# Side-chain changes at a minibinder's interface with a DUF7480 protein

The starting design is a 91-residue minibinder that lays its third and fourth helices against the strands and loops of a DUF7480 domain-containing protein from Enterobacterales.

Target sequence: MAIALIGTLSLTLTGCHLGDPRAKHYRASVTTISDNVCVMIQPEKDENIVSLIISEIGRPENKLEKFDAISVSSDKCVPDFGYKYEMGHAYNFSVILESPEKKGKGIIPASRIFGVDFSLWKNNGKLEASPLN

Starting binder sequence: SEAEEIKRELKRFLKELMEAGPDEIEELREKLKHLKDNVLKKVPEDSELRKKIIVIFTQFKQFLAMYKEENDDEAAEEILKSIFRIIESLQ

Helix 3 runs from target L132, past S119 and W121, to N124. Helix 4 lies beside target G88 and H89 and reaches the loop carrying I57 and R59. All structures here are computed, and every statement about binding is inferred from them without measurement. Each mutant changes only the binder and is compared with the reference, the best design up to that point.

## The N124 loop, the H89 strand and neighboring sites

In E69Q+E78L, the first glutamate hydrogen-bonds to the backbone of target N124, and the second to target H89, close to the like-charged E86. The predicted effect is a large impairment. No reliable bound arrangement emerges, and the two mutations cannot be separated.

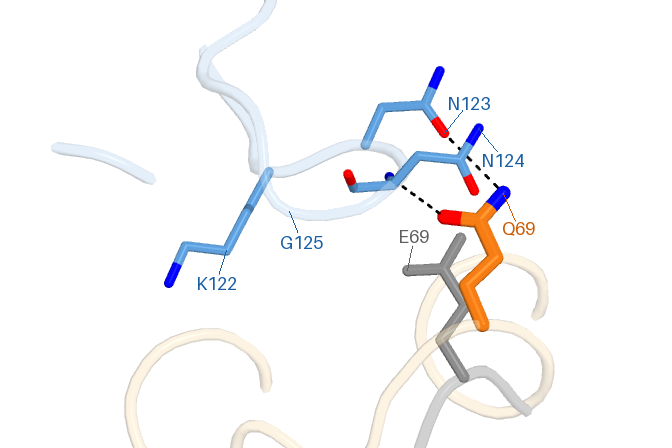
E69Q near target K122, N123 and N124, with the old side chain gray, the new one orange and target residues blue. Throughout, dashed lines are the polar contacts of just the one model drawn; the description keeps to bonds found in a majority of the models.

A65N+E78T changes an alanine that grazes target W121 and the same partner of H89. The binder is predicted to end up binding much worse. Its placement becomes uncertain, and the shared loss of E78 casts suspicion on that position.

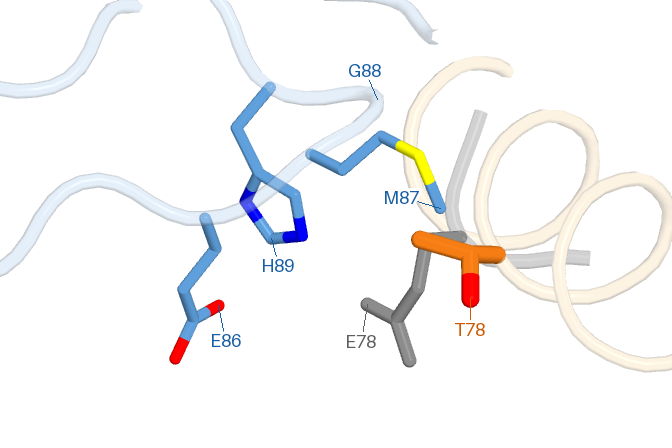
E78T beside target E86, M87 and H89.

D72E lengthens a loop residue that forms a salt bridge with target K122. This mutant is predicted to perform like the reference. E72 makes no lasting contact, which suggests that this bridge contributes little.

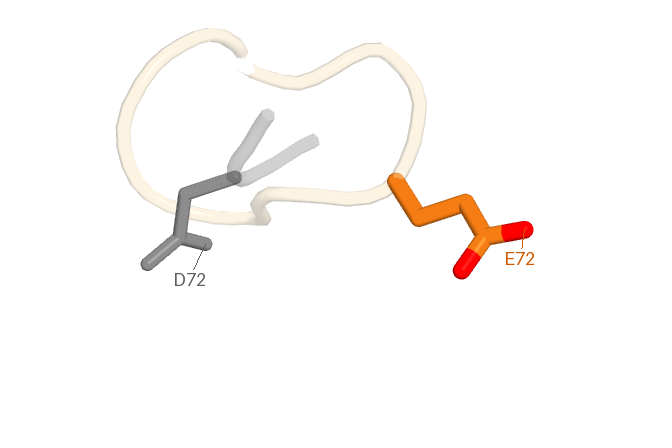
D72E, with the old binder laid onto the new pose and no target residue close enough to draw.

T58V+I86N alters the residues resting on target L132 and I57, respectively. The pair is expected to hinder binding severely. No dependable pose is found; putting an amide against nonpolar I57 may be costly, though neither mutation is isolated.

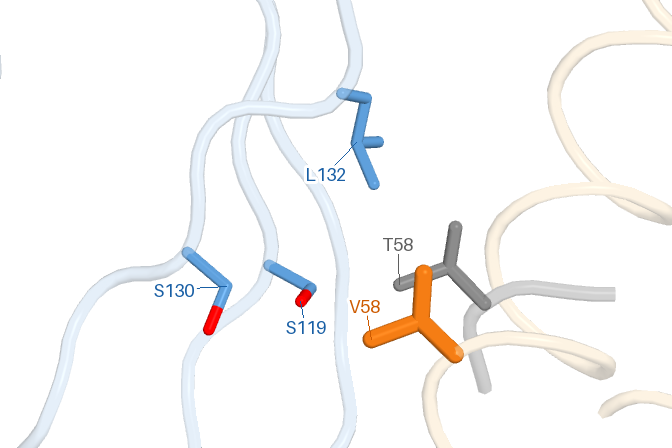
T58V near target S119, S130 and L132.

E78H replaces the glutamate bonded to target H89. With it in place, the binder is predicted to underperform the reference. H78 only brushes target M87, G88 and H89, while binder A65 gains contact with W121 and D72 stops packing on K122. The ring removes a like-charge pairing but apparently supplies no replacement hydrogen bond.

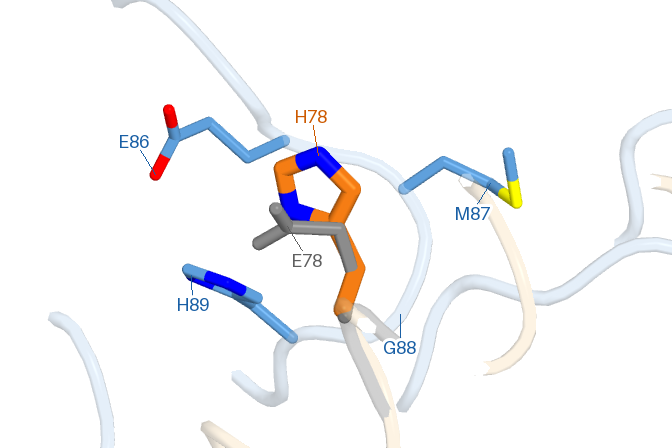
E78H beside target M87, G88 and H89.

## Helix 4, from the I57 loop to K122

R85N removes an arginine that forms a salt bridge with target E56 but also lies against the positive R59. This is a probable improvement in the model, and it becomes the reference. N85 still packs on R59, and binder I86 now reaches target G58. Relief of repulsion plausibly outweighs the lost bridge.

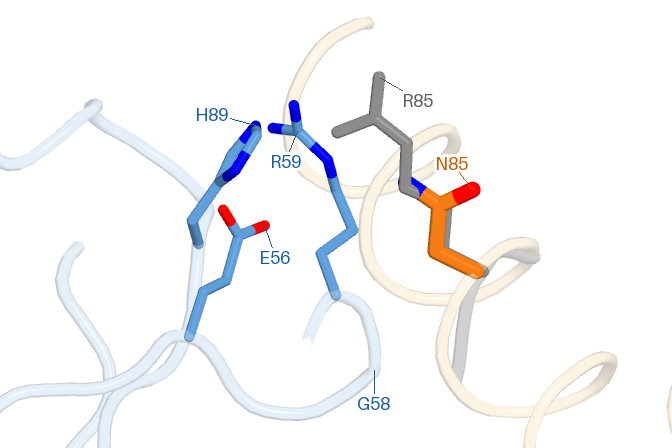
R85N near target E56, G58 and R59.

I86E puts a charge where isoleucine covers target I57 and G58. Predicted binding ends up far worse. The binder has no convincing placement, consistent with the cost of pressing a carboxylate against a nonpolar side chain.

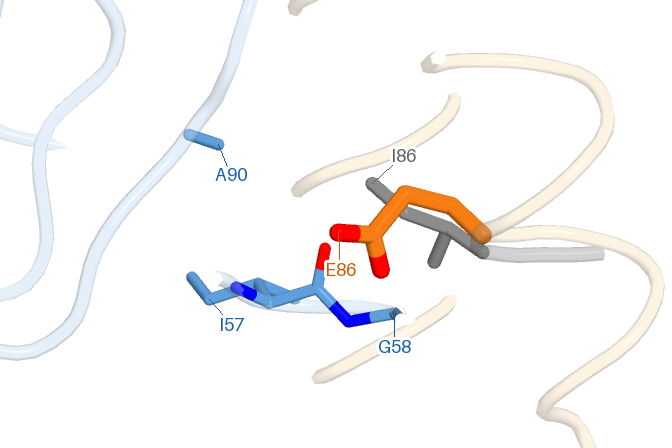
I86E, laid onto the earlier design's pose, near target I57, G58 and A90.

K61R+A75D changes a lysine with no persistent target contact and an alanine that skims target M87. The mutant is predicted to outperform the reference, and both mutations are carried forward. D75 packs on target M87 and K122 and takes over the K122 salt bridge from binder D72, while binder M66 also meets M87. R61 stays out of contact, so D75 is the likelier contributor, though it is not tested alone.

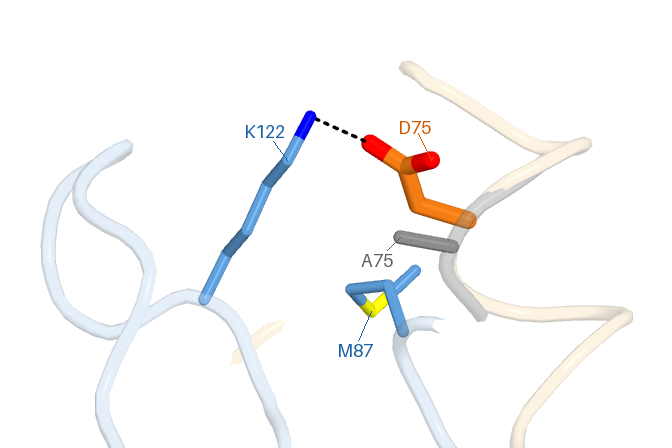
A75D beside target M87 and K122.

E69I+I86T changes the residue bonded to the target N124 backbone and the one resting on I57. The pair is computed to hinder binding greatly. No trustworthy pose remains. Isoleucine cannot make the side-chain hydrogen bond and threonine offers less nonpolar surface, so either could be responsible.

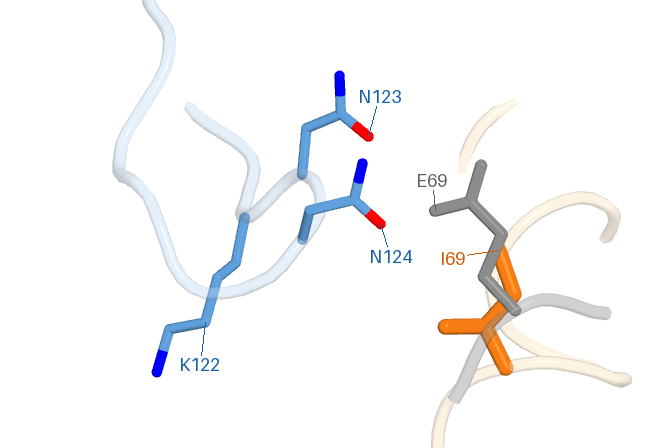
E69I near target K122, N123 and N124.

## The center of the interface and its margins

V55L+I79S enlarges the residue on target L132 and shrinks the one on G88. With both in place, the binder is predicted to fall far below the reference. L55 adds target I57 and A90, and S79 adds W121, but binder T58 leaves L132 and Q62 loses its bond to S119, which Q59 picks up. The new contacts seem to come at the expense of the original fit.

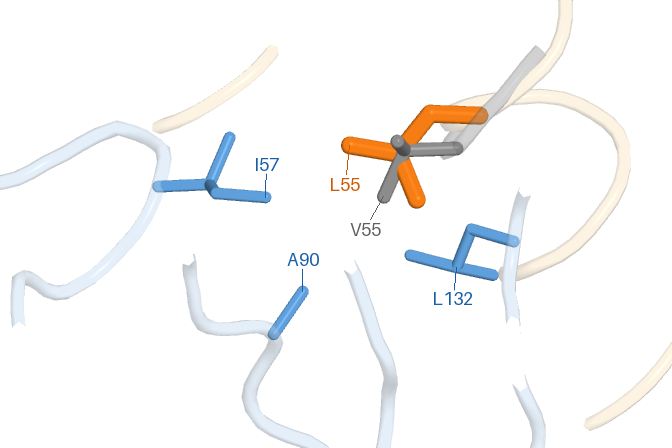
V55L among target I57, A90 and L132.

Q62N shortens a residue that hydrogen-bonds to target S119 and packs on W121. The prediction is a large impairment. N62 retains both interactions, so the contacts do not explain the loss; glutamine's extra reach may allow better geometry.

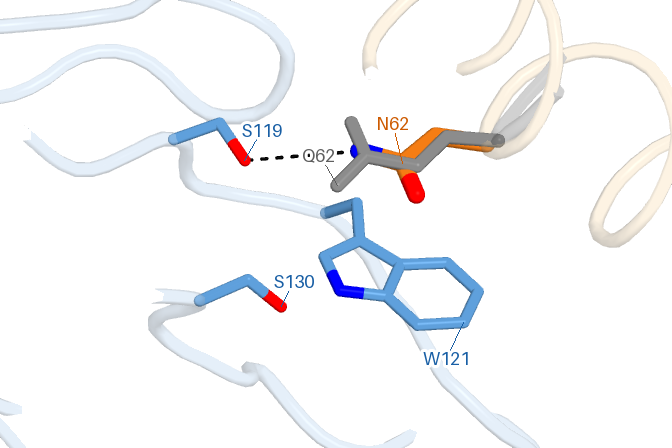
Q62N beside target S119, W121 and S130.

M66Q+E78V replaces a methionine spanning target M87, W121 and K122, and the glutamate touching M87 and bonded to H89. The binder is expected to end up binding much worse. Q66 keeps only W121, V78 merely grazes target E86 and H89, and the bonds to S119 from binder Q62 and to N124 from E69 disappear. Lost packing and lost hydrogen bonds may both contribute.

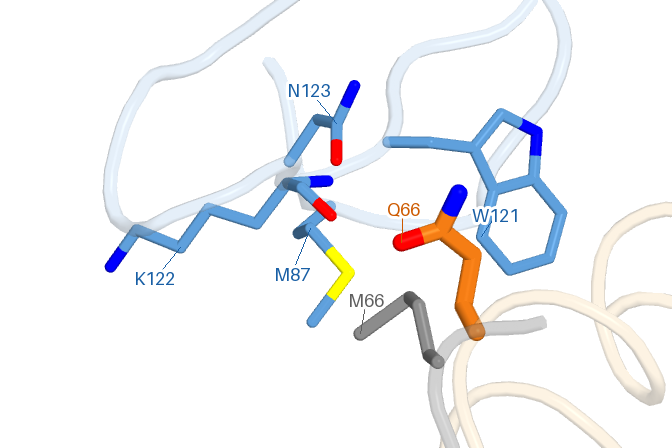
M66Q near target M87, W121 and K122.

E69D shortens the side chain bonded to the backbone of target N124. The mutant is predicted to perform much like the reference. D69 scarcely reaches N124, suggesting that this hydrogen bond is dispensable.

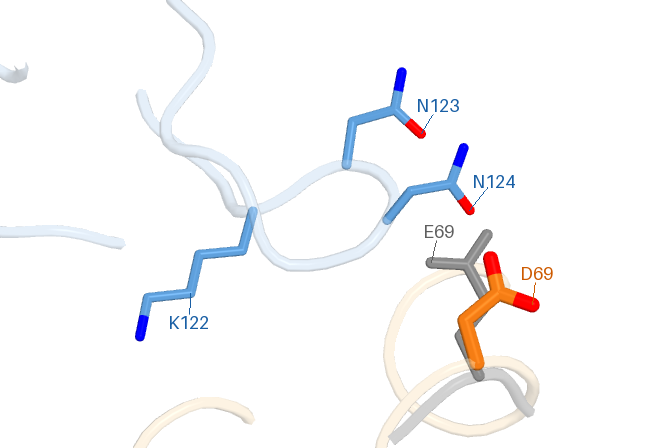
E69D near target K122, N123 and N124.

E78N removes the charge beside target E86 from the residue bonded to H89. In the model it is about binding-neutral, and the reference stands. N78 bonds to the target M87 backbone instead. A substitute hydrogen bond, which histidine did not make, may account for the tolerance.

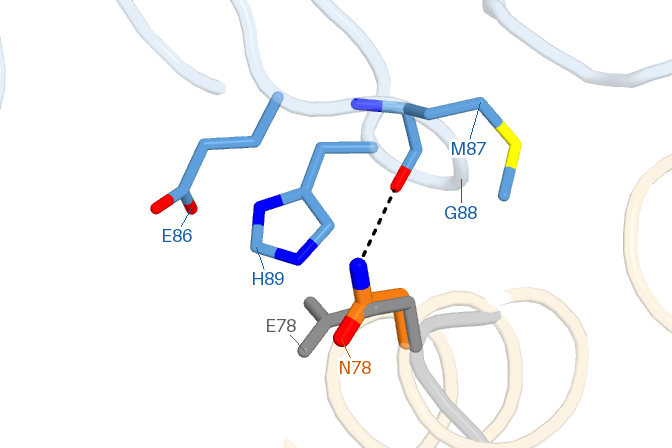
E78N beside target E86, M87 and H89.

Q59M+E69P changes the residues bonded to the target backbone at G88 and N124. With these in place, the binder is predicted to underperform the reference by far. M59 packs on target A90, P69 has no steady partner, and binder M66 loses M87 and K122. Methionine cannot replace the G88 bond and proline may distort the helix, but their shares are unknown.

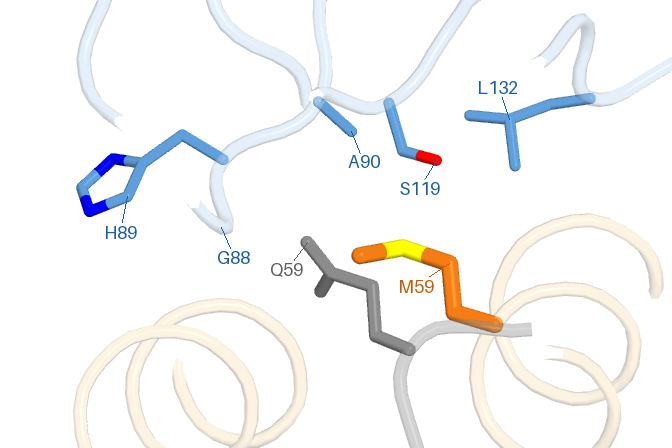
Q59M near target G88, H89 and A90.

## The I57 side and the length of helix 3

I86L swaps the residue on target I57 for its isomer. The computed result is a large impairment. Even this nonpolar replacement yields no reliable pose, implying that isoleucine's shape matters as well as its hydrophobicity.

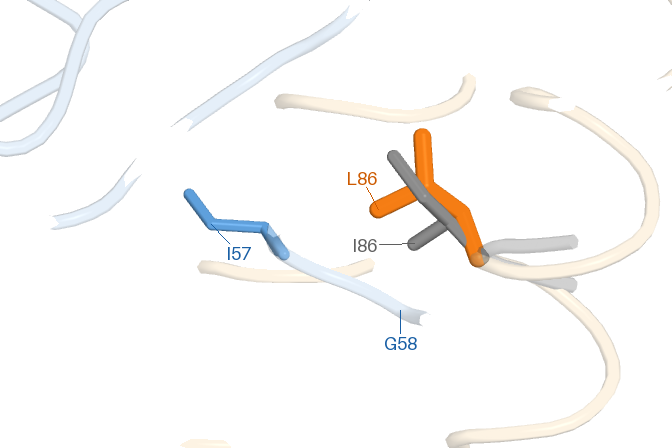
I86L beside target I57 and G58.

Q62N+S89Q shortens the partner of target S119 and W121 and lengthens a serine that just reaches G58. Predicted binding ends up far worse. N62 keeps its contacts, Q89 packs on G58 and bonds to its backbone, and binder V55 gains target I57. These additions evidently fail to offset Q62N, which is costly alone.

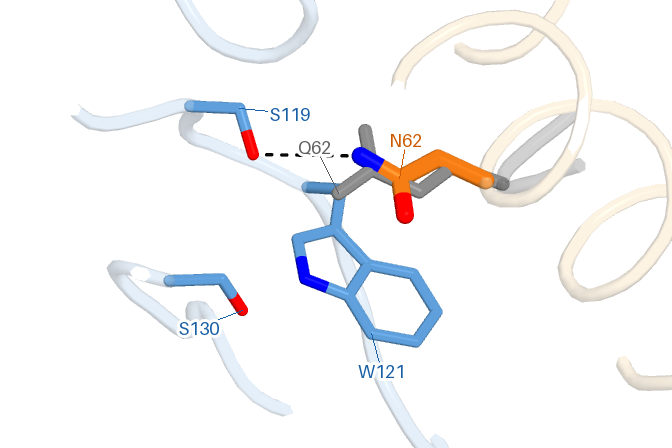
Q62N near target S119, W121 and S130.

K51F+E69Q changes a lysine with no regular target partner and the glutamate bonded to the target N124 backbone. The mutant is predicted to outperform the reference and replaces it. F51 packs on target I57 and D117, Q69 keeps the N124 bond and adds one to N123, and binder A65 settles on W121. Either end of the helix could supply the gain. The result also points toward E78L as the liability in E69Q+E78L.

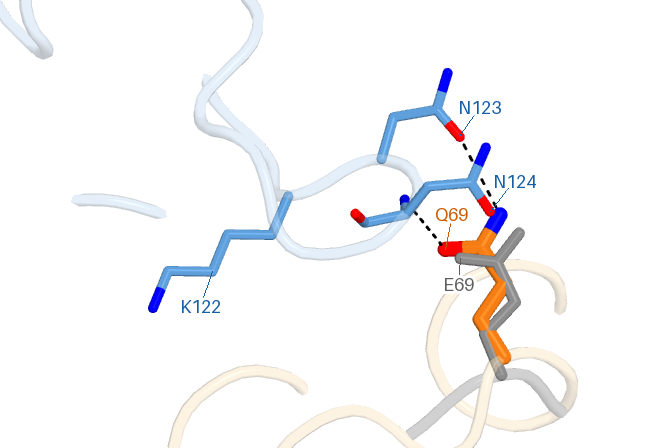
E69Q beside target K122, N123 and N124.

V55F+N85M enlarges the residues on target L132 and R59. The pair is expected to hinder binding strongly. F55 adds target I57, A90 and F118, and M85 adds G58, but binder F51 loses both its partners and T58 leaves L132. As with leucine, bulk at 55 may displace its neighbors, although neither substitution is tested alone.

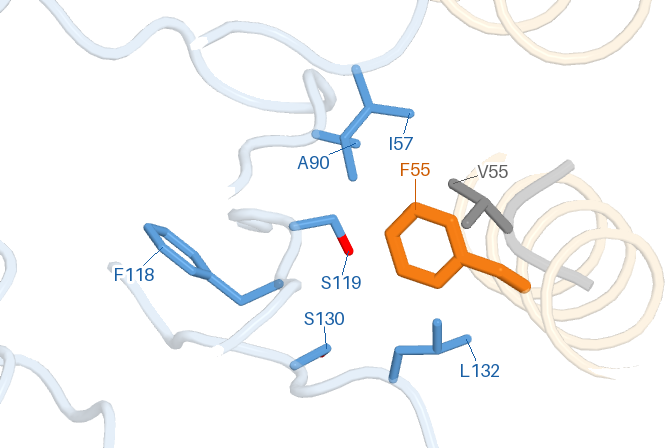
V55F among target I57, A90, F118 and L132.

## The resulting interface

The best design carries K51F+K61R+E69Q+A75D+R85N. It is predicted to bind far better than the starting design, with a confidently modelled interface.

Final binder sequence: SEAEEIKRELKRFLKELMEAGPDEIEELREKLKHLKDNVLKKVPEDSELRFKIIVIFTQFRQFLAMYKQENDDEDAEEILKSIFNIIESLQ

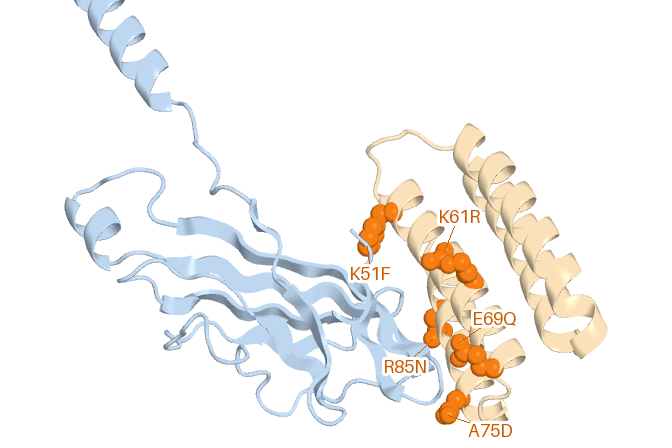
The final complex, with the target pale blue, the binder pale orange and side chains that differ from the start as orange spheres.

The predictions favor precisely sized side chains over additional contacts. The clearest preferences are for binder I86 against target I57 and binder Q62 against S119 and W121, where even close relatives fare badly. Paired mutations suggest, less firmly, keeping binder V55 and T58 on target L132, Q59 and I79 at G88, and M66 across M87, W121 and K122.

Around this core, the favored design places an aromatic residue at binder position 51 against target I57 and D117, an amide at 69 by N123 and N124, an acid at 75 facing K122, and a small neutral residue at 85 beside R59. Position 78 does best with a side chain that hydrogen-bonds to target H89 or the M87 backbone. The models argue against arginine at 85, replacing I86, shortening Q62 and probably adding bulk at 55.